# Substitutions in a minibinder against a plasmid stabilization protein

The target was a plasmid stabilization protein, or possibly one domain of it. Its site was mostly helical, with hydrophobic side chains among charged and polar ones, and also took in part of a strand.

Target sequence: MAQRNVIWTKTADLQFVGVLEYWVNRNKSNTYSLKLLELVKDRTSQIALTPYIYKSTDFKDYRVSILGNYSIYYKITDSQITITAFWDNRQDPKKLLQILKRNNL

Starting minibinder, 69 residues: MKNRIKKVKFIYVLRGYPGKSEIDEIVEKYADKIDPTVQDVFDFAEKYKGKLKSAEEAAKEFIKEFKKQ

The predicted pose of the binder on its target:
Amino acid sequence: MAQRNVIWTKTADLQFVGVLEYWVNRNKSNTYSLKLLELVKDRTSQIALTPYIYKSTDFKDYRVSILGNYSIYYKITDSQITITAFWDNRQDPKKLLQILKRNNL
Amino acid sequence: MKNRIKKVKFIYVLRGYPGKSEIDEIVEKYADKIDPTVQDVFDFAEKYKGKLKSAEEAAKEFIKEFKKQ
Repeated sequence: MAQRNVIWTKTADLQFVGVLEYWVNRNKSNTYSLKLLELVKDRTSQIALTPYIYKSTDFKDYRVSILGNYSIYYKITDSQITITAFWDNRQDPKKLLQILKRNNL
Repeated sequence: MKNRIKKVKFIYVLRGYPGKSEIDEIVEKYADKIDPTVQDVFDFAEKYKGKLKSAEEAAKEFIKEFKKQ
């Protein structure tokens, strides 16, 4: 079991939901989005257990875990992991920085 | 509002339980009446892992916890 609680910012939740919706609409099927839900559940559980094994960022206490074409940005505190962004790696990284700064990263 | 993602979240919760033939009907009826976050879905799946007997029982509990506020 994870030692830290996992929470998501509103922005990160909406980003992930948007990706799930994209695939349902594109594929006319739930299959990939159900798989992605399971992959993200498993990865965020791993992040909570071993938060420091994934890549560091330029911001103290923020790290990124790569899952396929997506990056999961998170903040580490004593009691929790906060998922701050769920990002398609092919998008402009300056846009991501703006989003993270707006949401207190 | 597109309700496809609410259906996906609901299906994700129910697929681990027996009674799969009921899932589509339950999801169609109730998906618009709940508003769980992604983490709520994950937390529910862990909390009730191995503890509920059917998709119908899981649906009742999930709806109870996440009925729109």

The binder faced the site with helices 1 and 3. All structures and changes in binding described here were computed, and none was measured. Each variant was made from the current lead, initially the starting design, and compared with it. Substitutions always refer to the binder.

## 1. p.Lys9Leu

Binder Lys9, in helix 1, only grazed target Val17. Carrying p.Lys9Leu, the modelled complex appeared far more stable than the starting one.

Leu9 rested against target Leu37, probably suiting this hydrophobic patch better than a charged lysine. Elsewhere, binder Gln39 formed hydrogen bonds to the backbone of target Val6 and Trp8, while binder Tyr12 lost some packing. This variant became the current lead.

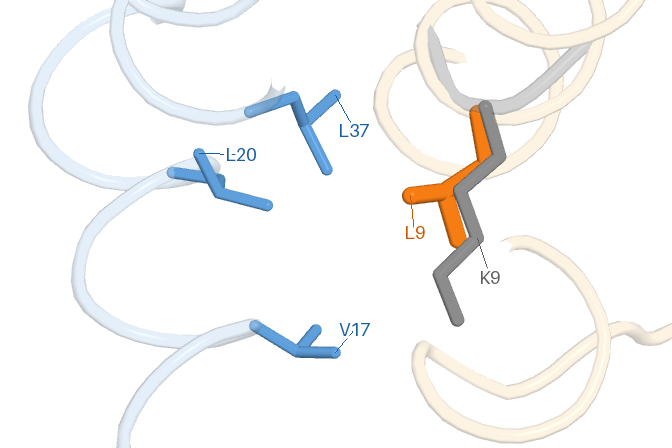
The p.Lys9Leu site, with the old side chain gray, the new one orange, and target Val17, Leu20 and Leu37 blue. Each close-up shows one of several predicted models, with close polar atoms joined by dashes; the discussion ignores those that don't recur across predictions.

## 2. p.Arg15Leu

In the current lead, Arg15 of helix 1 lay against target Leu34. Incorporating p.Arg15Leu was predicted to reduce affinity sharply.

Leu15 hardly reached Leu34, and the binder moved, losing helix 1 contacts with target Leu20, Val24 and Asn30. Arginine's reach or polar tip may have mattered more than hydrophobicity.

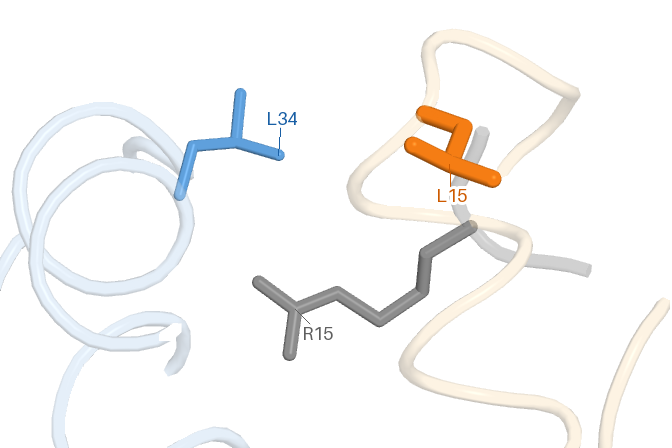
The p.Arg15Leu site and target Leu34, with the old binder overlaid on the new pose.

## 3. p.Val8Ser

Binder Val8, in helix 1, touched target Asn30 and Leu34. With p.Val8Ser, predicted affinity fell steeply.

Ser8 only brushed target Val24, Asn30, Leu34 and Leu37. The small polar side chain probably left this largely nonpolar space underfilled.

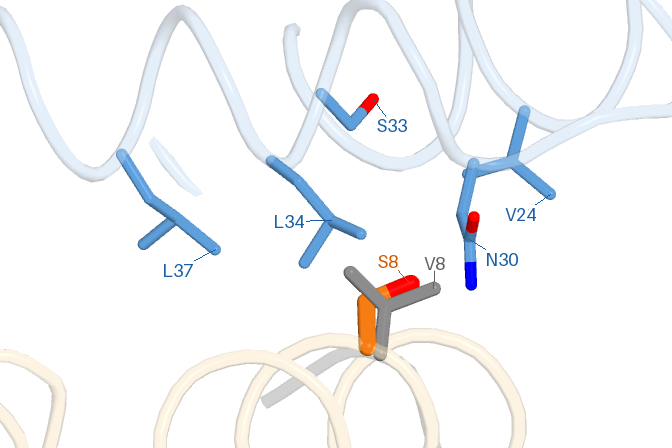
The p.Val8Ser site among target Val24, Asn30, Ser33, Leu34 and Leu37.

## 4. p.Val8Glu

The same valine, beside target Asn30 and Leu34, was changed to glutamate. Under p.Val8Glu, computed affinity moved downward.

Glu8 contacted target Val24 and hydrogen-bonded to Asn30, but lost Leu34. Its longer chain may have supplied packing that serine could not, which would fit the smaller penalty.

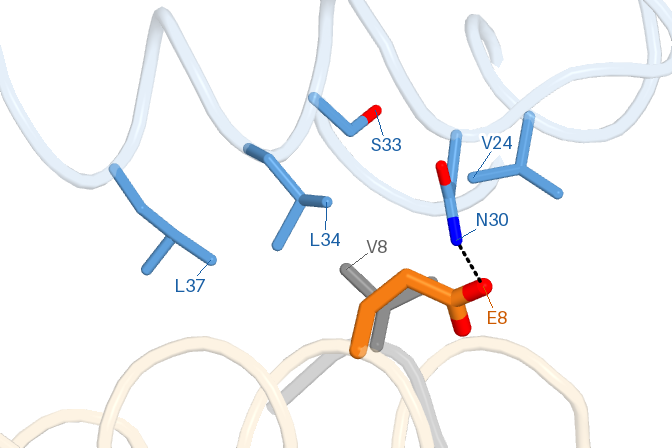
The p.Val8Glu site among target Val24, Asn30, Ser33, Leu34 and Leu37.

## 5. p.Glu22Lys

Binder Glu22, in helix 2, had no persistent contact with the target. Carrying p.Glu22Lys, the modelled complex appeared more stable than that of the current lead.

Lys22 had none either. Binder Tyr12 regained target Leu34, Lys41 and a hydrogen bond to Glu38, while binder Val38 lost target Trp8 and Asp13. No direct contact explained the gain, which may have been electrostatic or conformational. This variant, retaining Leu9, became the current lead.

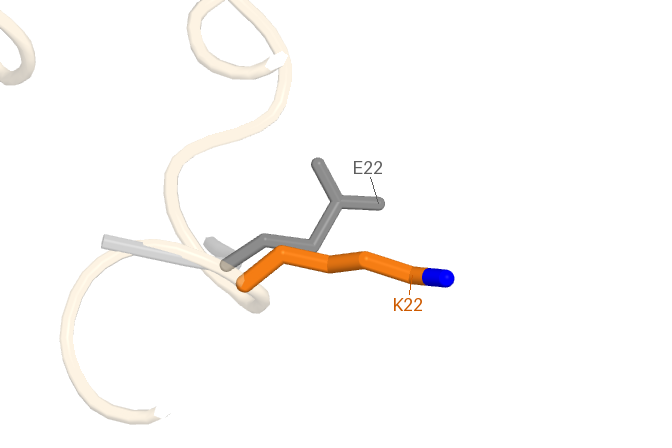
The p.Glu22Lys site, with no target residue near enough to draw.

## 6. p.Glu46Trp

Binder Glu46, in helix 3, formed a salt bridge with target Lys41. Incorporating p.Glu46Trp was predicted to reduce affinity greatly.

Trp46 found no lasting partner, the binder changed position, and its Gln39 lost contacts with target Val6 and Trp8. Removing the charge pair was the likely cost, perhaps compounded by the ring's bulk.

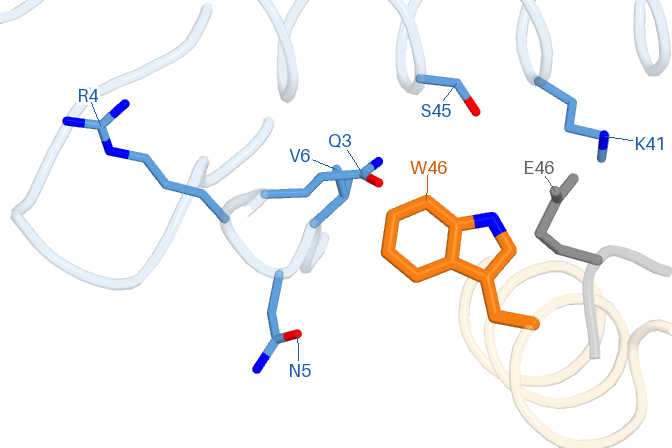
The p.Glu46Trp site, with target residues including Val6, Lys41 and Ser45.

## 7. p.Arg15Phe

Binder Arg15 now both touched target Leu34 and hydrogen-bonded to its backbone. With p.Arg15Phe, predicted affinity fell a long way.

Phe15 merely skimmed target Asn30. The binder settled differently, its Lys6 pairing with target Asp13 while its Arg4 left target Val24 and Asn25. A phenyl ring cannot donate the hydrogen bond that may have helped hold helix 1 in place.

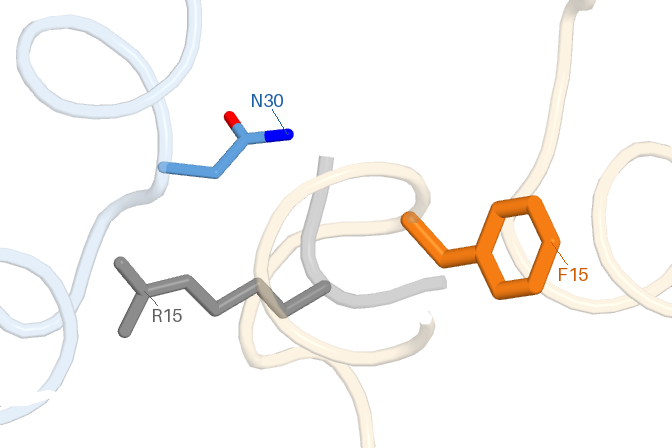
The p.Arg15Phe site and target Asn30, with the old binder overlaid on the new pose.

## 8. p.Phe42Val

Binder Phe42, in helix 3, sat against target Leu37, Val40 and Lys41. Under p.Phe42Val, computed affinity moved sharply downward.

Val42 lost these partners and made only glancing contact with target Trp8. Valine was probably too short to cover the surface that the ring had buried.

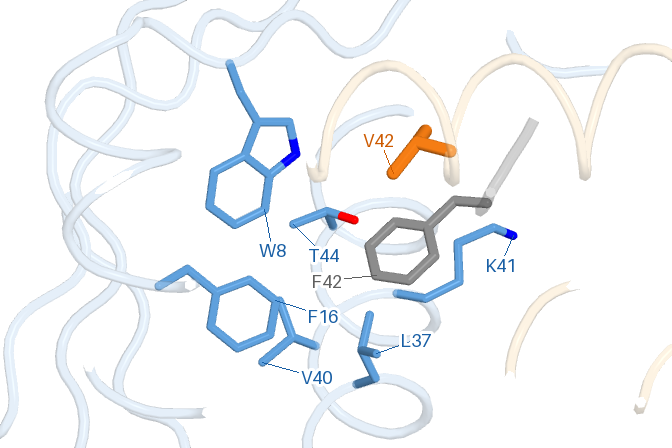
The p.Phe42Val site among target Trp8, Phe16, Leu37, Val40, Lys41 and Thr44.

## 9. p.Leu9Phe

Binder Leu9 contacted target Leu37. Carrying p.Leu9Phe, the modelled complex appeared less stable than that of the current lead.

Phe9 kept that contact, and binder Arg15 gained a salt bridge with target Glu38, so the contacts did not explain the decline. The rigid ring may simply have fitted less well.

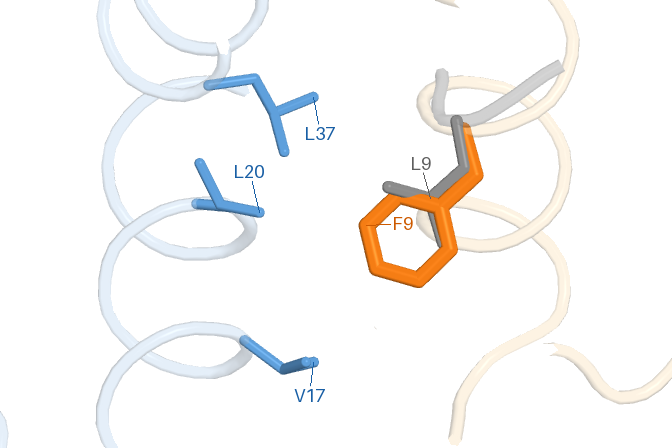
The p.Leu9Phe site beside target Val17, Leu20 and Leu37.

## 10. p.Phe42Ile

Isoleucine replaced the binder ring that met target Leu37, Val40 and Lys41. Incorporating p.Phe42Ile was predicted to reduce affinity severely.

The binder could not be placed reliably, so no new contacts could be read. Together with the valine variant, this suggested that hydrophobicity alone was insufficient here.

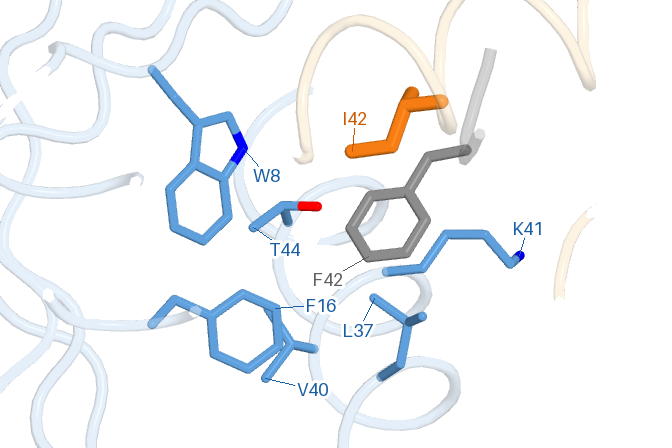
The p.Phe42Ile site among target Trp8, Phe16, Leu37, Val40, Lys41 and Thr44.

## 11. p.Glu46Tyr

Binder Glu46 was paired with target Lys41. With p.Glu46Tyr, predicted affinity fell.

Tyr46 made no consistent target contact. The penalty was smaller than with tryptophan, but both neutral rings gave up the salt bridge, pointing to the negative charge as the useful feature.

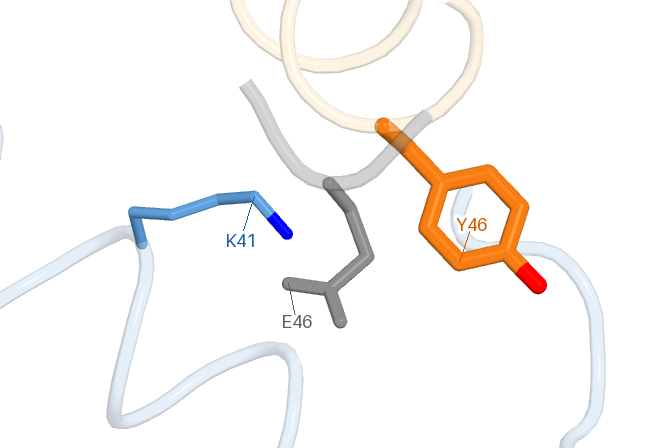
The p.Glu46Tyr site beside target Lys41.

## 12. p.Arg15Gly

Glycine replaced binder Arg15, which lay against target Leu34 and bonded to its backbone. Under p.Arg15Gly, computed affinity moved far downward.

Gly15 scarcely met target Asn30, and the repositioned binder lost target Val17, Val24 and Asn25. Besides removing arginine's contacts, flexible glycine may have weakened the helix.

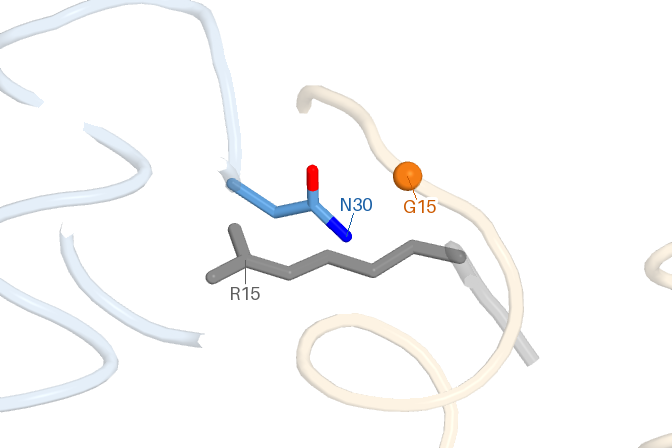
The p.Arg15Gly site and target Asn30, with the old binder overlaid on the new pose.

## 13. p.Arg15Trp

The same arginine, partner of target Leu34, was changed to tryptophan. Carrying p.Arg15Trp, the modelled complex appeared much less stable than that of the current lead.

Trp15 only grazed target Asn30, and the binder moved, again losing target Val17, Val24 and Asn25. Small, aliphatic and aromatic replacements had all displaced it, suggesting a need for arginine's long, positively charged side chain.

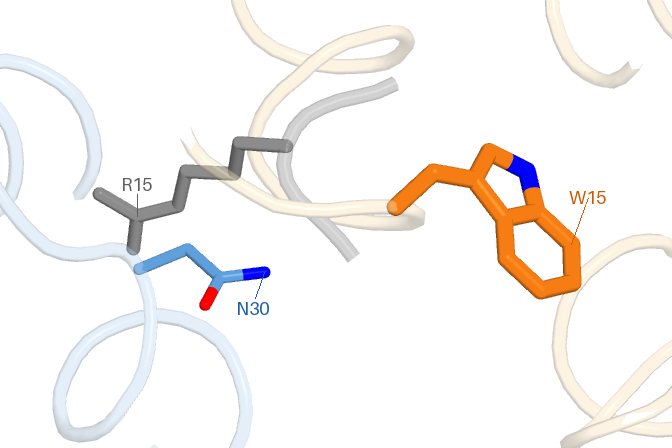
The p.Arg15Trp site and target Asn30, with the old binder overlaid on the new pose.

## 14. p.Tyr12Arg

Binder Tyr12, in helix 1, touched target Leu34, Leu37, Glu38 and Lys41, and hydrogen-bonded to Glu38. With p.Tyr12Arg, predicted affinity fell sharply.

Arg12 kept Leu37 and formed a salt bridge with Glu38, but lost Leu34 and Lys41. The new charge pair apparently could not replace the ring's broad packing.

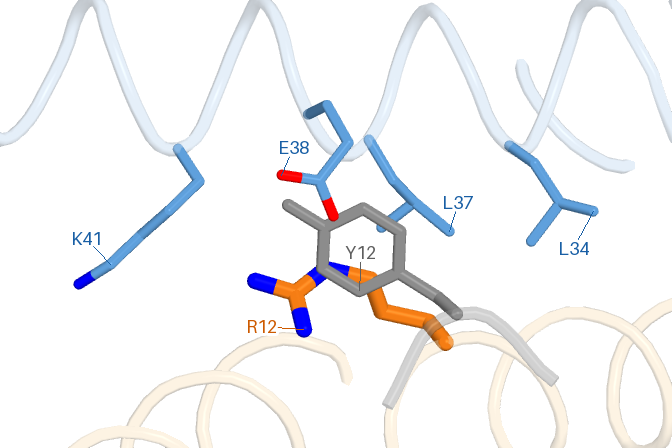
The p.Tyr12Arg site among target Leu34, Leu37, Glu38 and Lys41.

## 15. p.Phe42Trp

Binder Phe42 rested on target Leu37, Val40 and Lys41. Under p.Phe42Trp, computed affinity moved downward.

Trp42 kept those partners, added target Trp8 and Phe16, and hydrogen-bonded to the Leu37 backbone. However, binder Met1 and Ile5 lost target Val17, and binder Tyr12 lost target Lys41. The larger ring cost less than valine or isoleucine, but may have gained its contacts at the expense of helix 1.

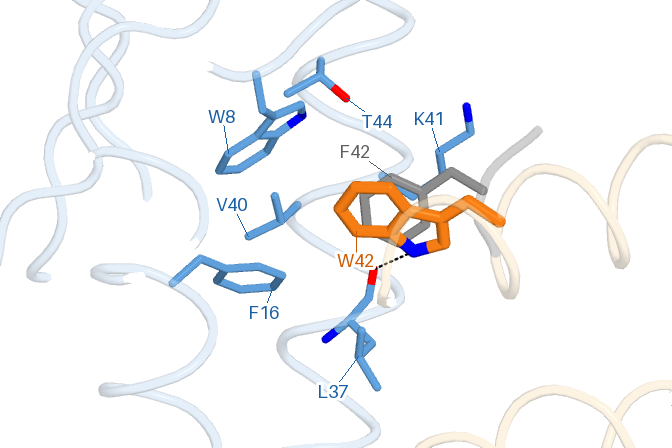
The p.Phe42Trp site among target Trp8, Phe16, Leu37, Val40, Lys41 and Thr44.

## 16. p.Ile11Leu

Binder Ile11, in helix 1, touched target Leu34. Carrying p.Ile11Leu, the modelled complex appeared less stable than that of the current lead.

Leu11 touched the same residue, and the unchanged contacts left the decline unexplained.

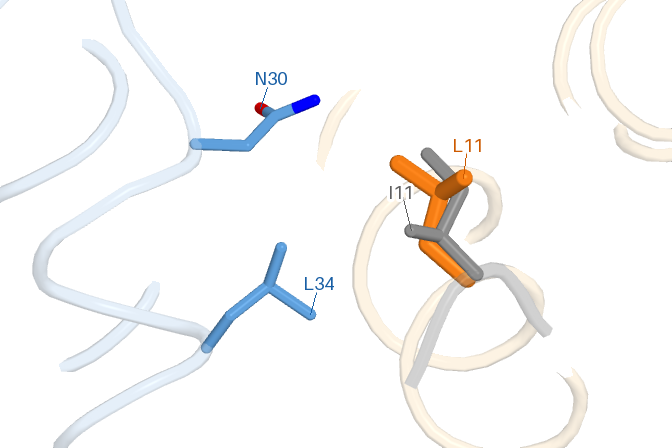
The p.Ile11Leu site beside target Asn30 and Leu34.

## 17. p.Val38Ser

Binder Val38, in helix 3, lay against target Phe16. Incorporating p.Val38Ser was predicted to reduce affinity greatly.

Ser38 still touched Phe16 and hydrogen-bonded to target Asp13, but the binder moved, and its Tyr12 lost target Leu34 and the hydrogen bond to target Glu38. Valine's nonpolar surface probably seated helix 3 better than the new polar bonds did.

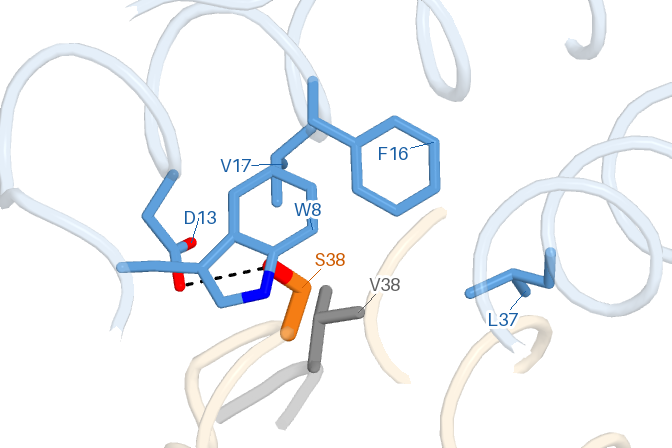
The p.Val38Ser site among target Trp8, Asp13, Phe16, Val17 and Leu37.

## The resulting design and the target's preferences

The best design was variant 5, carrying p.Lys9Leu and p.Glu22Lys. It was predicted to bind far better than the starting design, and its interface was modelled with confidence.

Final sequence: MKNRIKKVLFIYVLRGYPGKSKIDEIVEKYADKIDPTVQDVFDFAEKYKGKLKSAEEAAKEFIKEFKKQ

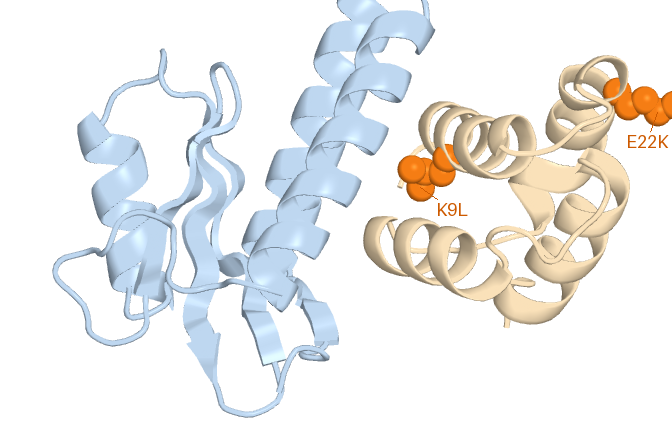
The final complex, with the target pale blue, the binder pale orange, and side chains that differ from the start as orange spheres.

On binder helix 1, the predictions favored aliphatic Val8, Leu9 and Ile11 against target Leu34 and Leu37. They also favored Tyr12, which combined aromatic packing with a hydrogen bond to target Glu38, and Arg15, whose every tested replacement moved the binder. On helix 3, they favored nonpolar Val38 against target Phe16, a phenylalanine-sized ring at position 42 against target Leu37, Val40 and Lys41, and acidic Glu46 opposite that lysine. Away from the interface, lysine was preferred to glutamate at binder position 22.

The predictions argued against polar residues at binder positions 8 and 38, aromatic rings at 9, 15 and 46, and giving up the rings at 12 and 42. Overall, they favored well-fitted hydrophobic packing flanked by the existing charged residues over new hydrogen bonds or salt bridges that disturbed that fit.